# Reshaping a nanobody against an Hpt domain

A phenylalanine on one of the target's helices lay at the heart of this site, touched by both the framework and the CDR3 loop of the starting nanobody. The target was an Hpt domain-containing protein from an unclassified Glaciimonas. All structures and outcomes here were computed, with nothing measured in a lab.

Target sequence: MNLARNNEMDERAIDLDILREFVGDDADILKHFLGRFFDALRTGMLNMRSMILLEQWTEVSALVHTLKTSALAIGAVKFATLCGAIEKLAALPLTCESEIDPRKILIQELNRSFIDVENAVNDVLPLVAPRWSTNES

Starting nanobody: EVQLLESGGGLVQPGGSLRLSCAASGRLSGALSVAWFRQAPGKERELVSEIFNDGSIDYADSVKGRFTISRDNSKNTLYLQMNSLKPEDTAVYYCNAFTAGYDPAGVYWGQGTLVTVSS

Co-folded model of the target and the binder:
Amino acid sequence: MNLARNNEMDERAIDLDILREFVGDDADILKHFLGRFFDALRTGMLNMRSMILLEQWTEVSALVHTLKTSALAIGAVKFATLCGAIEKLAALPLTCESEIDPRKILIQELNRSFIDVENAVNDVLPLVAPRWSTNES
Amino acid sequence: EVQLLESGGGLVQPGGSLRLSCAASGRLSGALSVAWFRQAPGKERELVSEIFNDGSIDYADSVKGRFTISRDNSKNTLYLQMNSLKPEDTAVYYCNAFTAGYDPAGVYWGQGTLVTVSS
Repeated sequence: MNLARNNEMDERAIDLDILREFVGDDADILKHFLGRFFDALRTGMLNMRSMILLEQWTEVSALVHTLKTSALAIGAVKFATLCGAIEKLAALPLTCESEIDPRKILIQELNRSFIDVENAVNDVLPLVAPRWSTNES
Repeated sequence: EVQLLESGGGLVQPGGSLRLSCAASGRLSGALSVAWFRQAPGKERELVSEIFNDGSIDYADSVKGRFTISRDNSKNTLYLQMNSLKPEDTAVYYCNAFTAGYDPAGVYWGQGTLVTVSS
């Protein structure tokens, strides 16, 4: 494993090489678990919306902790970094209510990163994946 | 940490039935989904059936109407009832649990149990 960093933030929204380290190189297995990790992220984003509306920031902090781990499994590093930042801010008492809430700014950035992840996953996973082959390979 | 152990494989004639079991060491009810996969000789591993934590179930087209997936949370066990077996069902069958980011590993496999459908 090498650190191909830093300077050029070619932020790929996902990185299938990272997922291959978890589940191996079998193409059907890879696509299956990419879909399952993404479904976990999508469900988490929906649930978080309700928690934010109810100002349940302790629950938001716990939720983004699990989203961070799922995002790292598919190499969604920007999304995971935002999850980590939200996790820390949501765990702290917030003392102001009349000005810009830095947690909500990070939530907006997370939503944008999620769209990038969704688009990248949709480029790899068709909505209906064939279960049987009609061609070679 | 989930350990999965399949049992119930064996040799059966076409048209026969088998019931596979997968005993788990961790709570399967905490998984986001549990599934059976299979790998036939010389082929890639494929999904057979999956139960999601909301209770919804998917089946591969090739097994619909013949196979039934189920789970018993009190026994922490996943089952696959296989009826009307065909030679094409010959494979190693694997139990799988998907826990996502609730557990550092996220994906757990059993070691597999062999099903052979042959005259």

That phenylalanine was Phe33, with the target's Arg36 and Phe37 one helical turn along. Numbering is sequential along each chain and follows no antibody scheme. Every swap was made in the binder, on the best design so far.

## Phe52Ser and Phe98Val

With Phe52Ser in CDR2 and Phe98Val in CDR3, the binder was predicted to underperform the starting design. Both rings had rested against the target's Arg36. Ser52 only grazed it, Val98 reached just the target's Phe33 and Phe37, and the binder shifted. The smaller side chains probably left the arginine poorly covered.

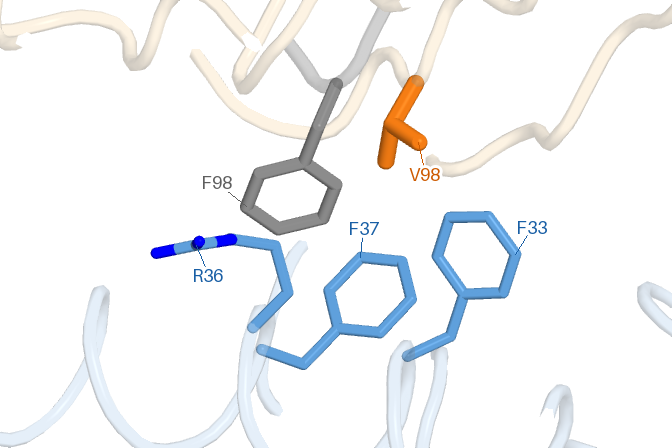
Phe98Val, with the old side chain in gray, the new one in orange and target residues Phe33, Arg36 and Phe37 in blue. Only one of the repeated predictions is pictured each time, with dashes for its possible hydrogen bonds; the text goes by what most predictions agree on, which may be fewer bonds.

## Phe98Glu and Gly101Thr

I'd call Phe98Glu with Gly101Thr a heavy loser for predicted binding. Phe98 had lain against the target's Phe33, Arg36 and Phe37, and Gly101's backbone had hydrogen-bonded to target Ser70. The variant could not be placed reliably, perhaps because a charge suited that aromatic patch badly or threonine constrained the loop.

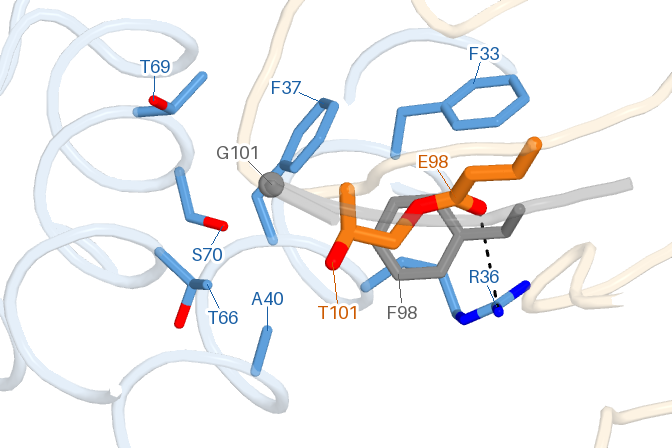
Phe98Glu and Gly101Thr near the target's Phe33, Arg36, Phe37 and Ser70.

## Ser33Ile and Gly101Ser

Per the model, binding fell steeply after Ser33Ile and Gly101Ser. The binder's Ser33, in CDR1, had only brushed target Arg36, and no convincing complex emerged. Glycine allows backbone shapes that other residues resist, which may have mattered at 101, though either swap could have been responsible.

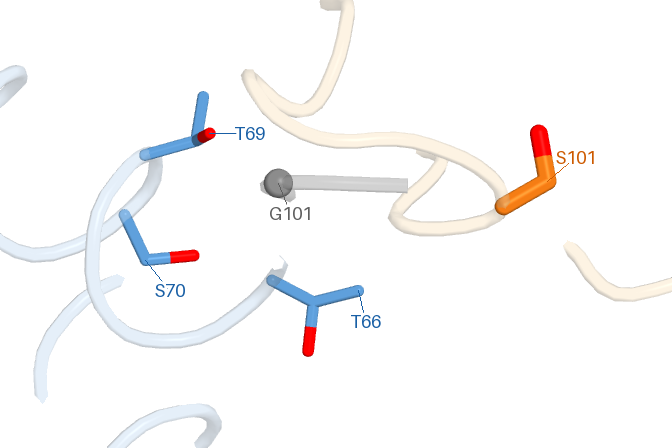
Gly101Ser, overlaid on the earlier pose, beside target Thr66, Thr69 and Ser70.

## Leu32Asn and Ala105Pro

Predicted binding improved after Leu32Asn and Ala105Pro, and both were carried forward. Binder position 32, in CDR1, skimmed target Ala40 either way. In CDR3, Ala105 had lacked a steady contact, whereas Pro105 met the target's Phe37 and Thr69, possibly stiffening the loop too. The backbone bond to target Ser70 moved from Gly101 to Ala100.

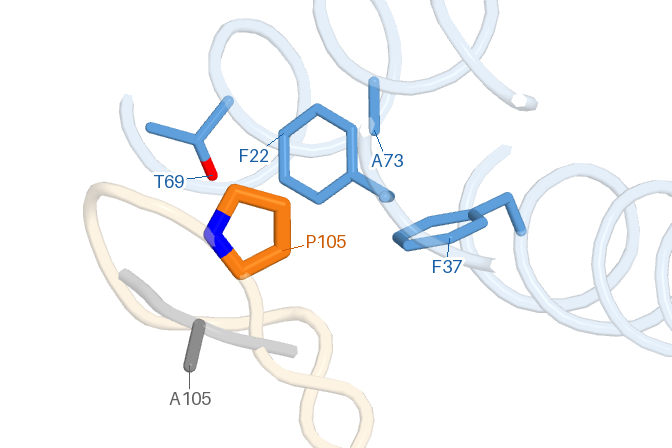
Ala105Pro among the target's Phe22, Phe37, Thr69 and Ala73.

## Thr99Ile

With Thr99Ile included, the binder was expected to outbind the best design so far, and the swap stayed. This CDR3 position had no lasting contact with the target before or after, so the contacts did not explain the gain.

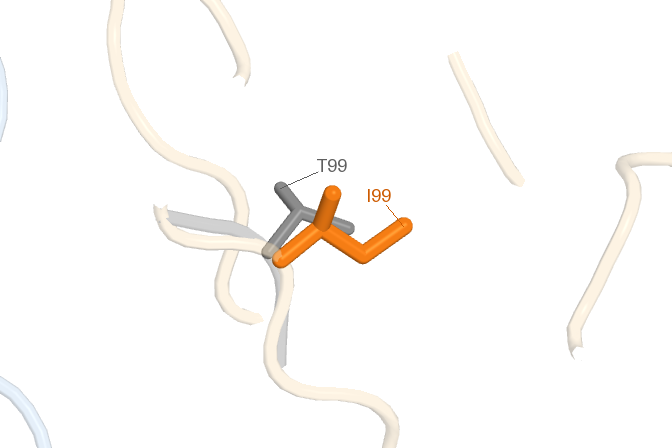
Thr99Ile, with no target residue near enough to draw.

## Tyr102Gly and Pro105Ala

I'd count Tyr102Gly with Pro105Ala as a loss for modelled binding. Gly102 preserved the backbone hydrogen bond to target Thr69. Ala105 also touched Thr69 but gave up proline's contacts with target Phe22 and Phe37, a plausible cause of the decline.

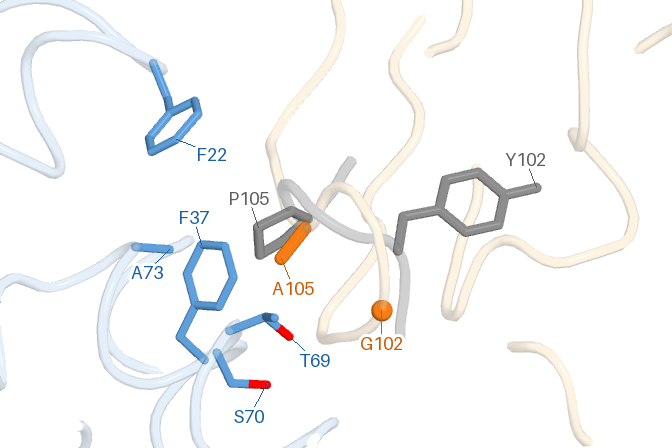
Pro105Ala and Tyr102Gly near the target's Phe22, Phe37 and Thr69.

## Phe52Trp and Tyr59Thr

Computed binding moved sharply downward after the CDR2 swaps Phe52Trp and Tyr59Thr. Trp52 leaned on target Arg36 as phenylalanine had, and neither residue at 59 engaged the target steadily. The binder's Glu50 even gained a hydrogen bond to target His32, so the contacts left this drop unexplained.

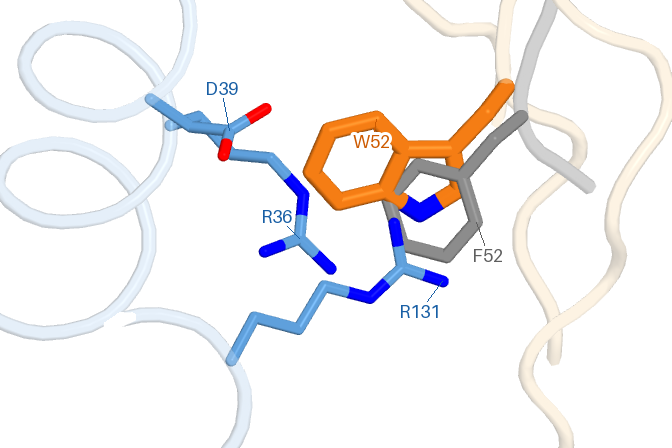
Phe52Trp beside target Arg36, Asp39 and Arg131.

## Phe98Ile and Asp103Ser

Predicted binding deteriorated badly after Phe98Ile and Asp103Ser, and the binder's placement became uncertain. Branched isoleucine may have been a poor substitute for a flat ring against target Phe33 and Phe37. However, Asp103 had touched target Thr69, so its removal could also have mattered.

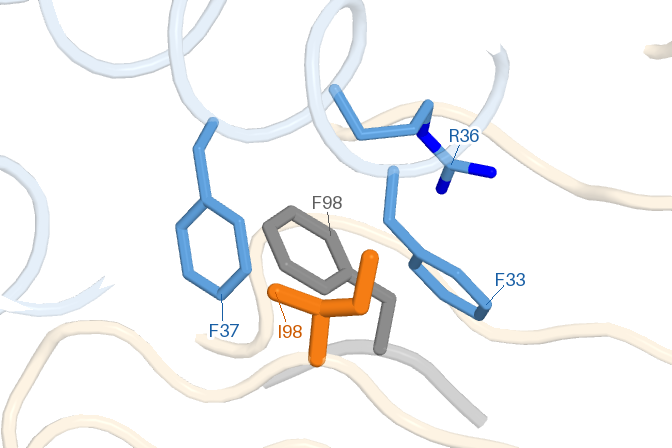
Phe98Ile facing the target's Phe33, Arg36 and Phe37.

## Tyr102Arg and Val107Ile

The variant carrying Tyr102Arg and Val107Ile was predicted to outbind the best design so far, and replaced it. Ile107 retained valine's contacts with target Phe33 and Phe37, though not Val23. Arg102 lost the backbone bond to target Thr69, while Gly101's backbone now bonded to both Thr69 and Ser70. Pro105 traded target Phe37 and Thr69 for Ala73. The benefit may have come from this resettling of CDR3.

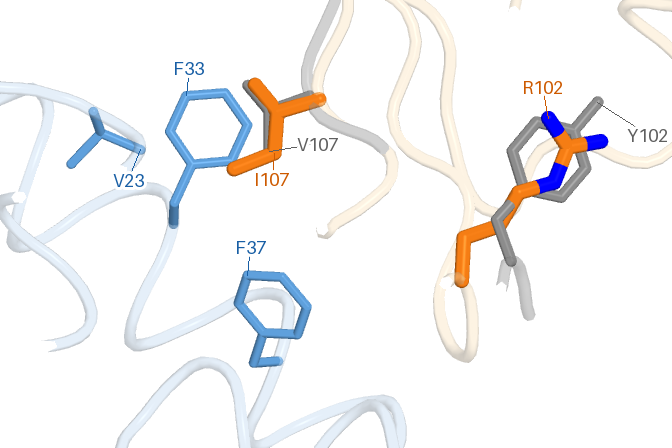
Val107Ile and Tyr102Arg, shown with target Val23, Phe33 and Phe37.

## Ile107Trp

I'd call Ile107Trp a major setback for predicted binding. Isoleucine had nestled against the target's Phe33 and Phe37, while tryptophan yielded no trustworthy arrangement. Its double ring was probably too bulky for the space.

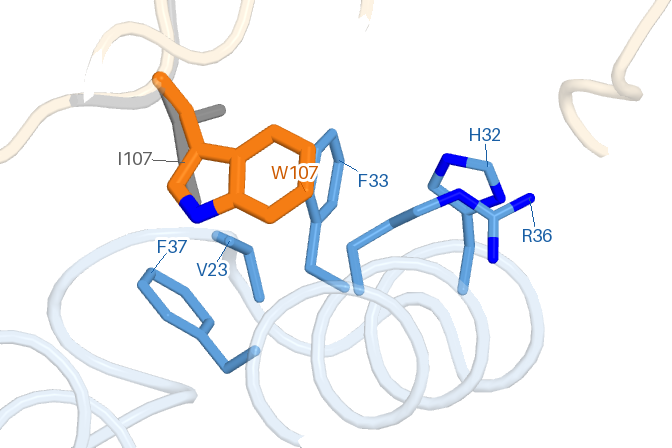
Ile107Trp, overlaid on the earlier pose, near target Val23, Phe33 and Phe37.

## Pro105Ala and Ile107Val

Per the model, binding declined after Pro105Ala and Ile107Val restored two starting residues. Ala105 held on to target Phe22 but lost Ala73, while Val107 touched target Val23, Phe33 and Phe37. Gly101's bond to target Thr69 also disappeared, and new contacts elsewhere apparently did not compensate.

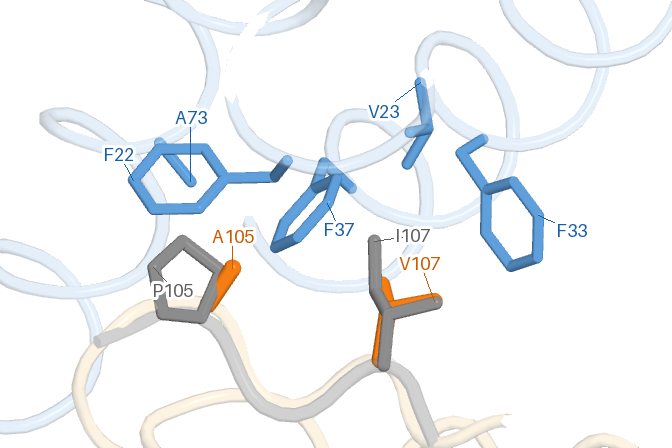
Ile107Val and Pro105Ala among target Phe22, Phe33, Phe37 and Ala73.

## Phe52Tyr and Phe98Gln

Modelled binding weakened greatly after Phe52Tyr and Phe98Gln, with no dependable complex to inspect. Phe52 had contacted target Arg36 and Arg131, and tyrosine added only a hydroxyl. Polar glutamine facing target Phe33 and Phe37 seemed the likelier problem, although neither swap was tried alone.

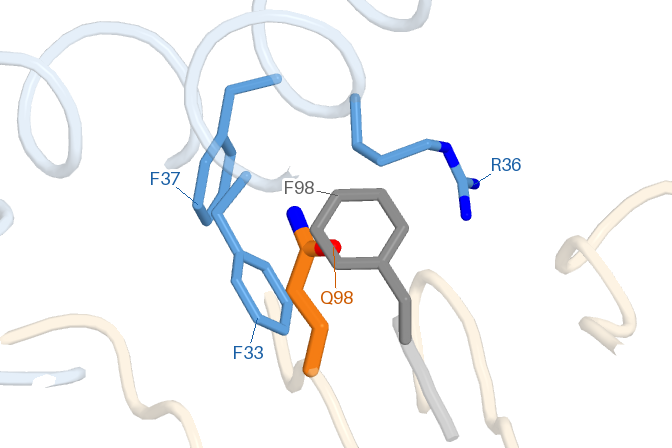
Phe98Gln beside the target's Phe33, Arg36 and Phe37.

## Ile107Phe

With Ile107Phe, the binder was expected to fall far short of the best design so far. The ring added target Phe22 and Val23 to isoleucine's contacts. Elsewhere, Phe52 lost target Arg131, Asn96 lost target Phe33, and Gly101 lost its bond to target Ser70. Making room for the ring seemingly disturbed the wider interface.

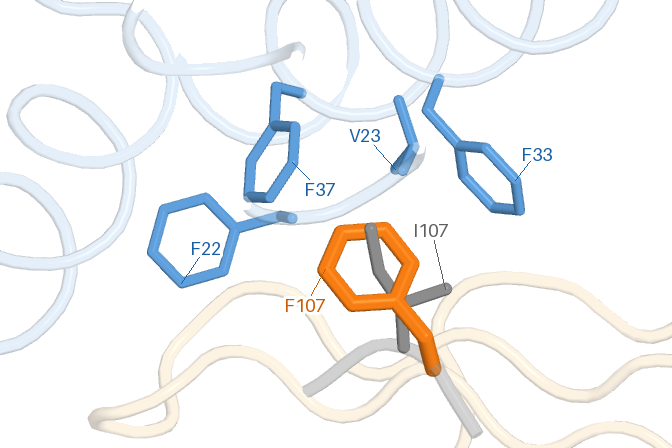
Ile107Phe among target Phe22, Val23, Phe33 and Phe37.

## Phe52Glu and Pro105Phe

I'd rate Phe52Glu with Pro105Phe a loser for computed binding. Glu52 formed a salt bridge with target Arg36 but sat near the like-charged Asp39. Phe105 spread beyond proline's contacts to target Ile18, Phe37 and Leu72, while Phe98 came off target Phe33. Repulsion or that displacement may have outweighed the gains.

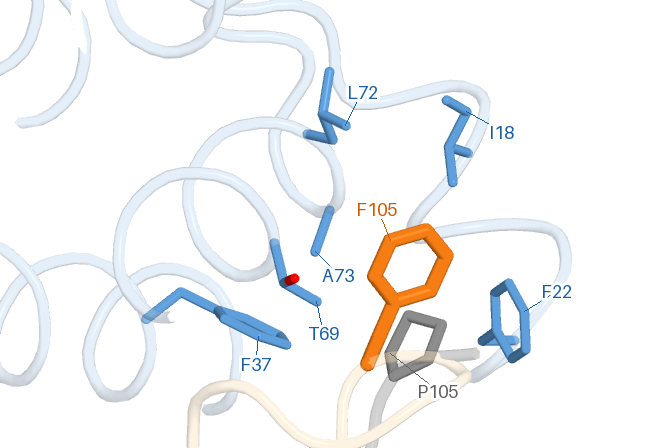
Pro105Phe near the target's Ile18, Phe22, Phe37, Leu72 and Ala73.

## Ile107Pro

In the prediction, binding moved downward after Ile107Pro. Proline touched target Val23 and Phe33 but no longer Phe37, which the binder's Pro105 picked up in place of target Ala73. The short, rigid ring probably filled this spot less well than isoleucine.

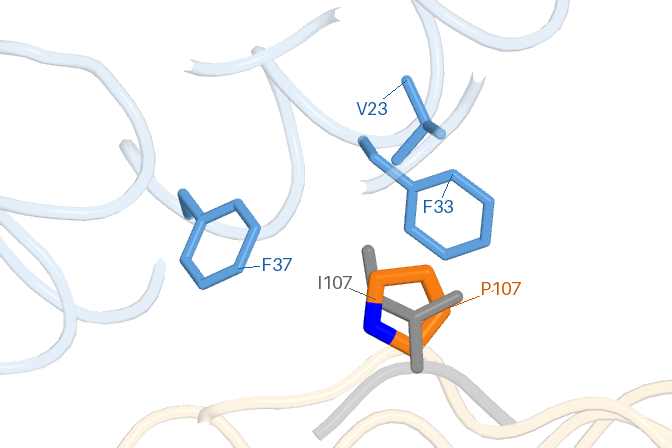
Ile107Pro beside target Val23, Phe33 and Phe37.

## Asn96Phe and Ala100Phe

Predicted binding deteriorated severely after the CDR3 swaps Asn96Phe and Ala100Phe. Asn96 had sat against target Phe33, and Ala100 had just reached target Ala40 and Ser70. The variant found no convincing fit, perhaps because the added rings crowded the interface.

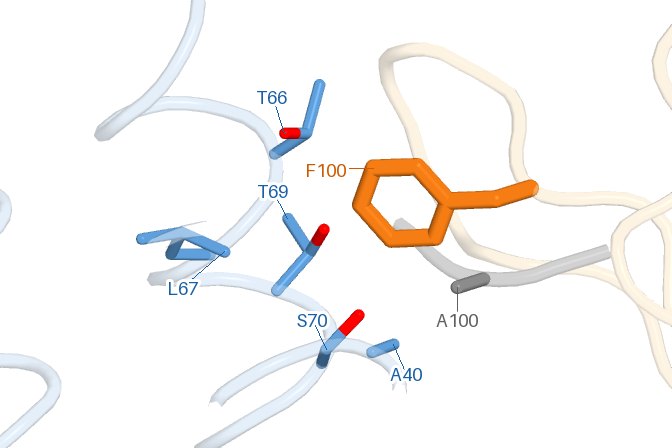
Ala100Phe, overlaid on the earlier pose, near target Ala40, Thr66 and Ser70.

## Pro105Phe and Ile107Phe

With Pro105Phe and Ile107Phe together, the binder was predicted to trail the best design so far by a wide margin. The compact originals had covered target Phe22, Ala73, Phe33 and Phe37, whereas the variant could not be positioned with confidence. Crowding seemed likely, given how Ile107Phe had fared alone.

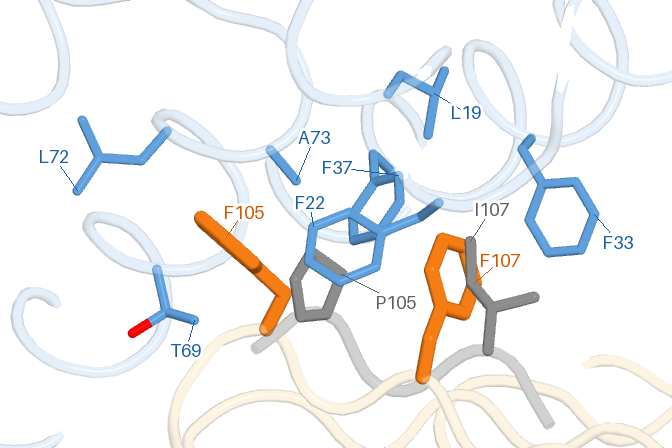
Pro105Phe and Ile107Phe among target Phe22, Phe33, Phe37 and Ala73.

## The design with Leu32Asn, Thr99Ile, Tyr102Arg, Ala105Pro and Val107Ile

The best design overall carried these five swaps. Its interface was modelled with confidence, and its predicted binding was far better than that of the starting nanobody.

Final sequence: EVQLLESGGGLVQPGGSLRLSCAASGRLSGANSVAWFRQAPGKERELVSEIFNDGSIDYADSVKGRFTISRDNSKNTLYLQMNSLKPEDTAVYYCNAFIAGRDPPGIYWGQGTLVTVSS

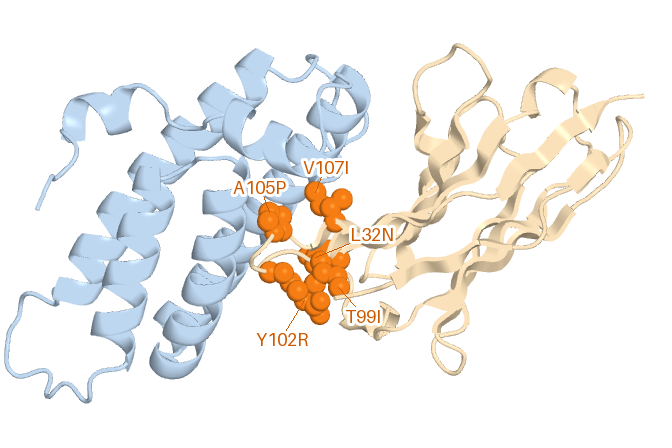
The final complex, with the target in pale blue, the binder in pale orange and the changed side chains as orange spheres.

## What this target wanted

The predictions favored a closely fitted hydrophobic surface over the target's Phe22, Phe33 and Phe37. In the binder, that meant phenylalanine at 98, compact proline at 105 and medium-sized isoleucine at 107, supported by Asn96 and Trp109. The evidence was cleanest at 107, where tryptophan, phenylalanine and proline each lost as single swaps. Ile99 also helped on its own, for reasons the contacts did not reveal.

Around that core, the favored design held target Arg36 with Phe52's ring and a salt bridge from Glu50, and used Gly101's backbone to bond with target Thr69 and Ser70. The binder's framework residues Phe37, Arg45 and Leu47 covered target Ile29 and His32.

The predictions argued against aromatic bulk at 107 and, on the weaker evidence of paired swaps, against replacing Phe52, Phe98, Gly101 or Pro105, or adding rings at 96 and 100. They favored side chains that fitted the hydrophobic patch while leaving the neighboring contacts intact.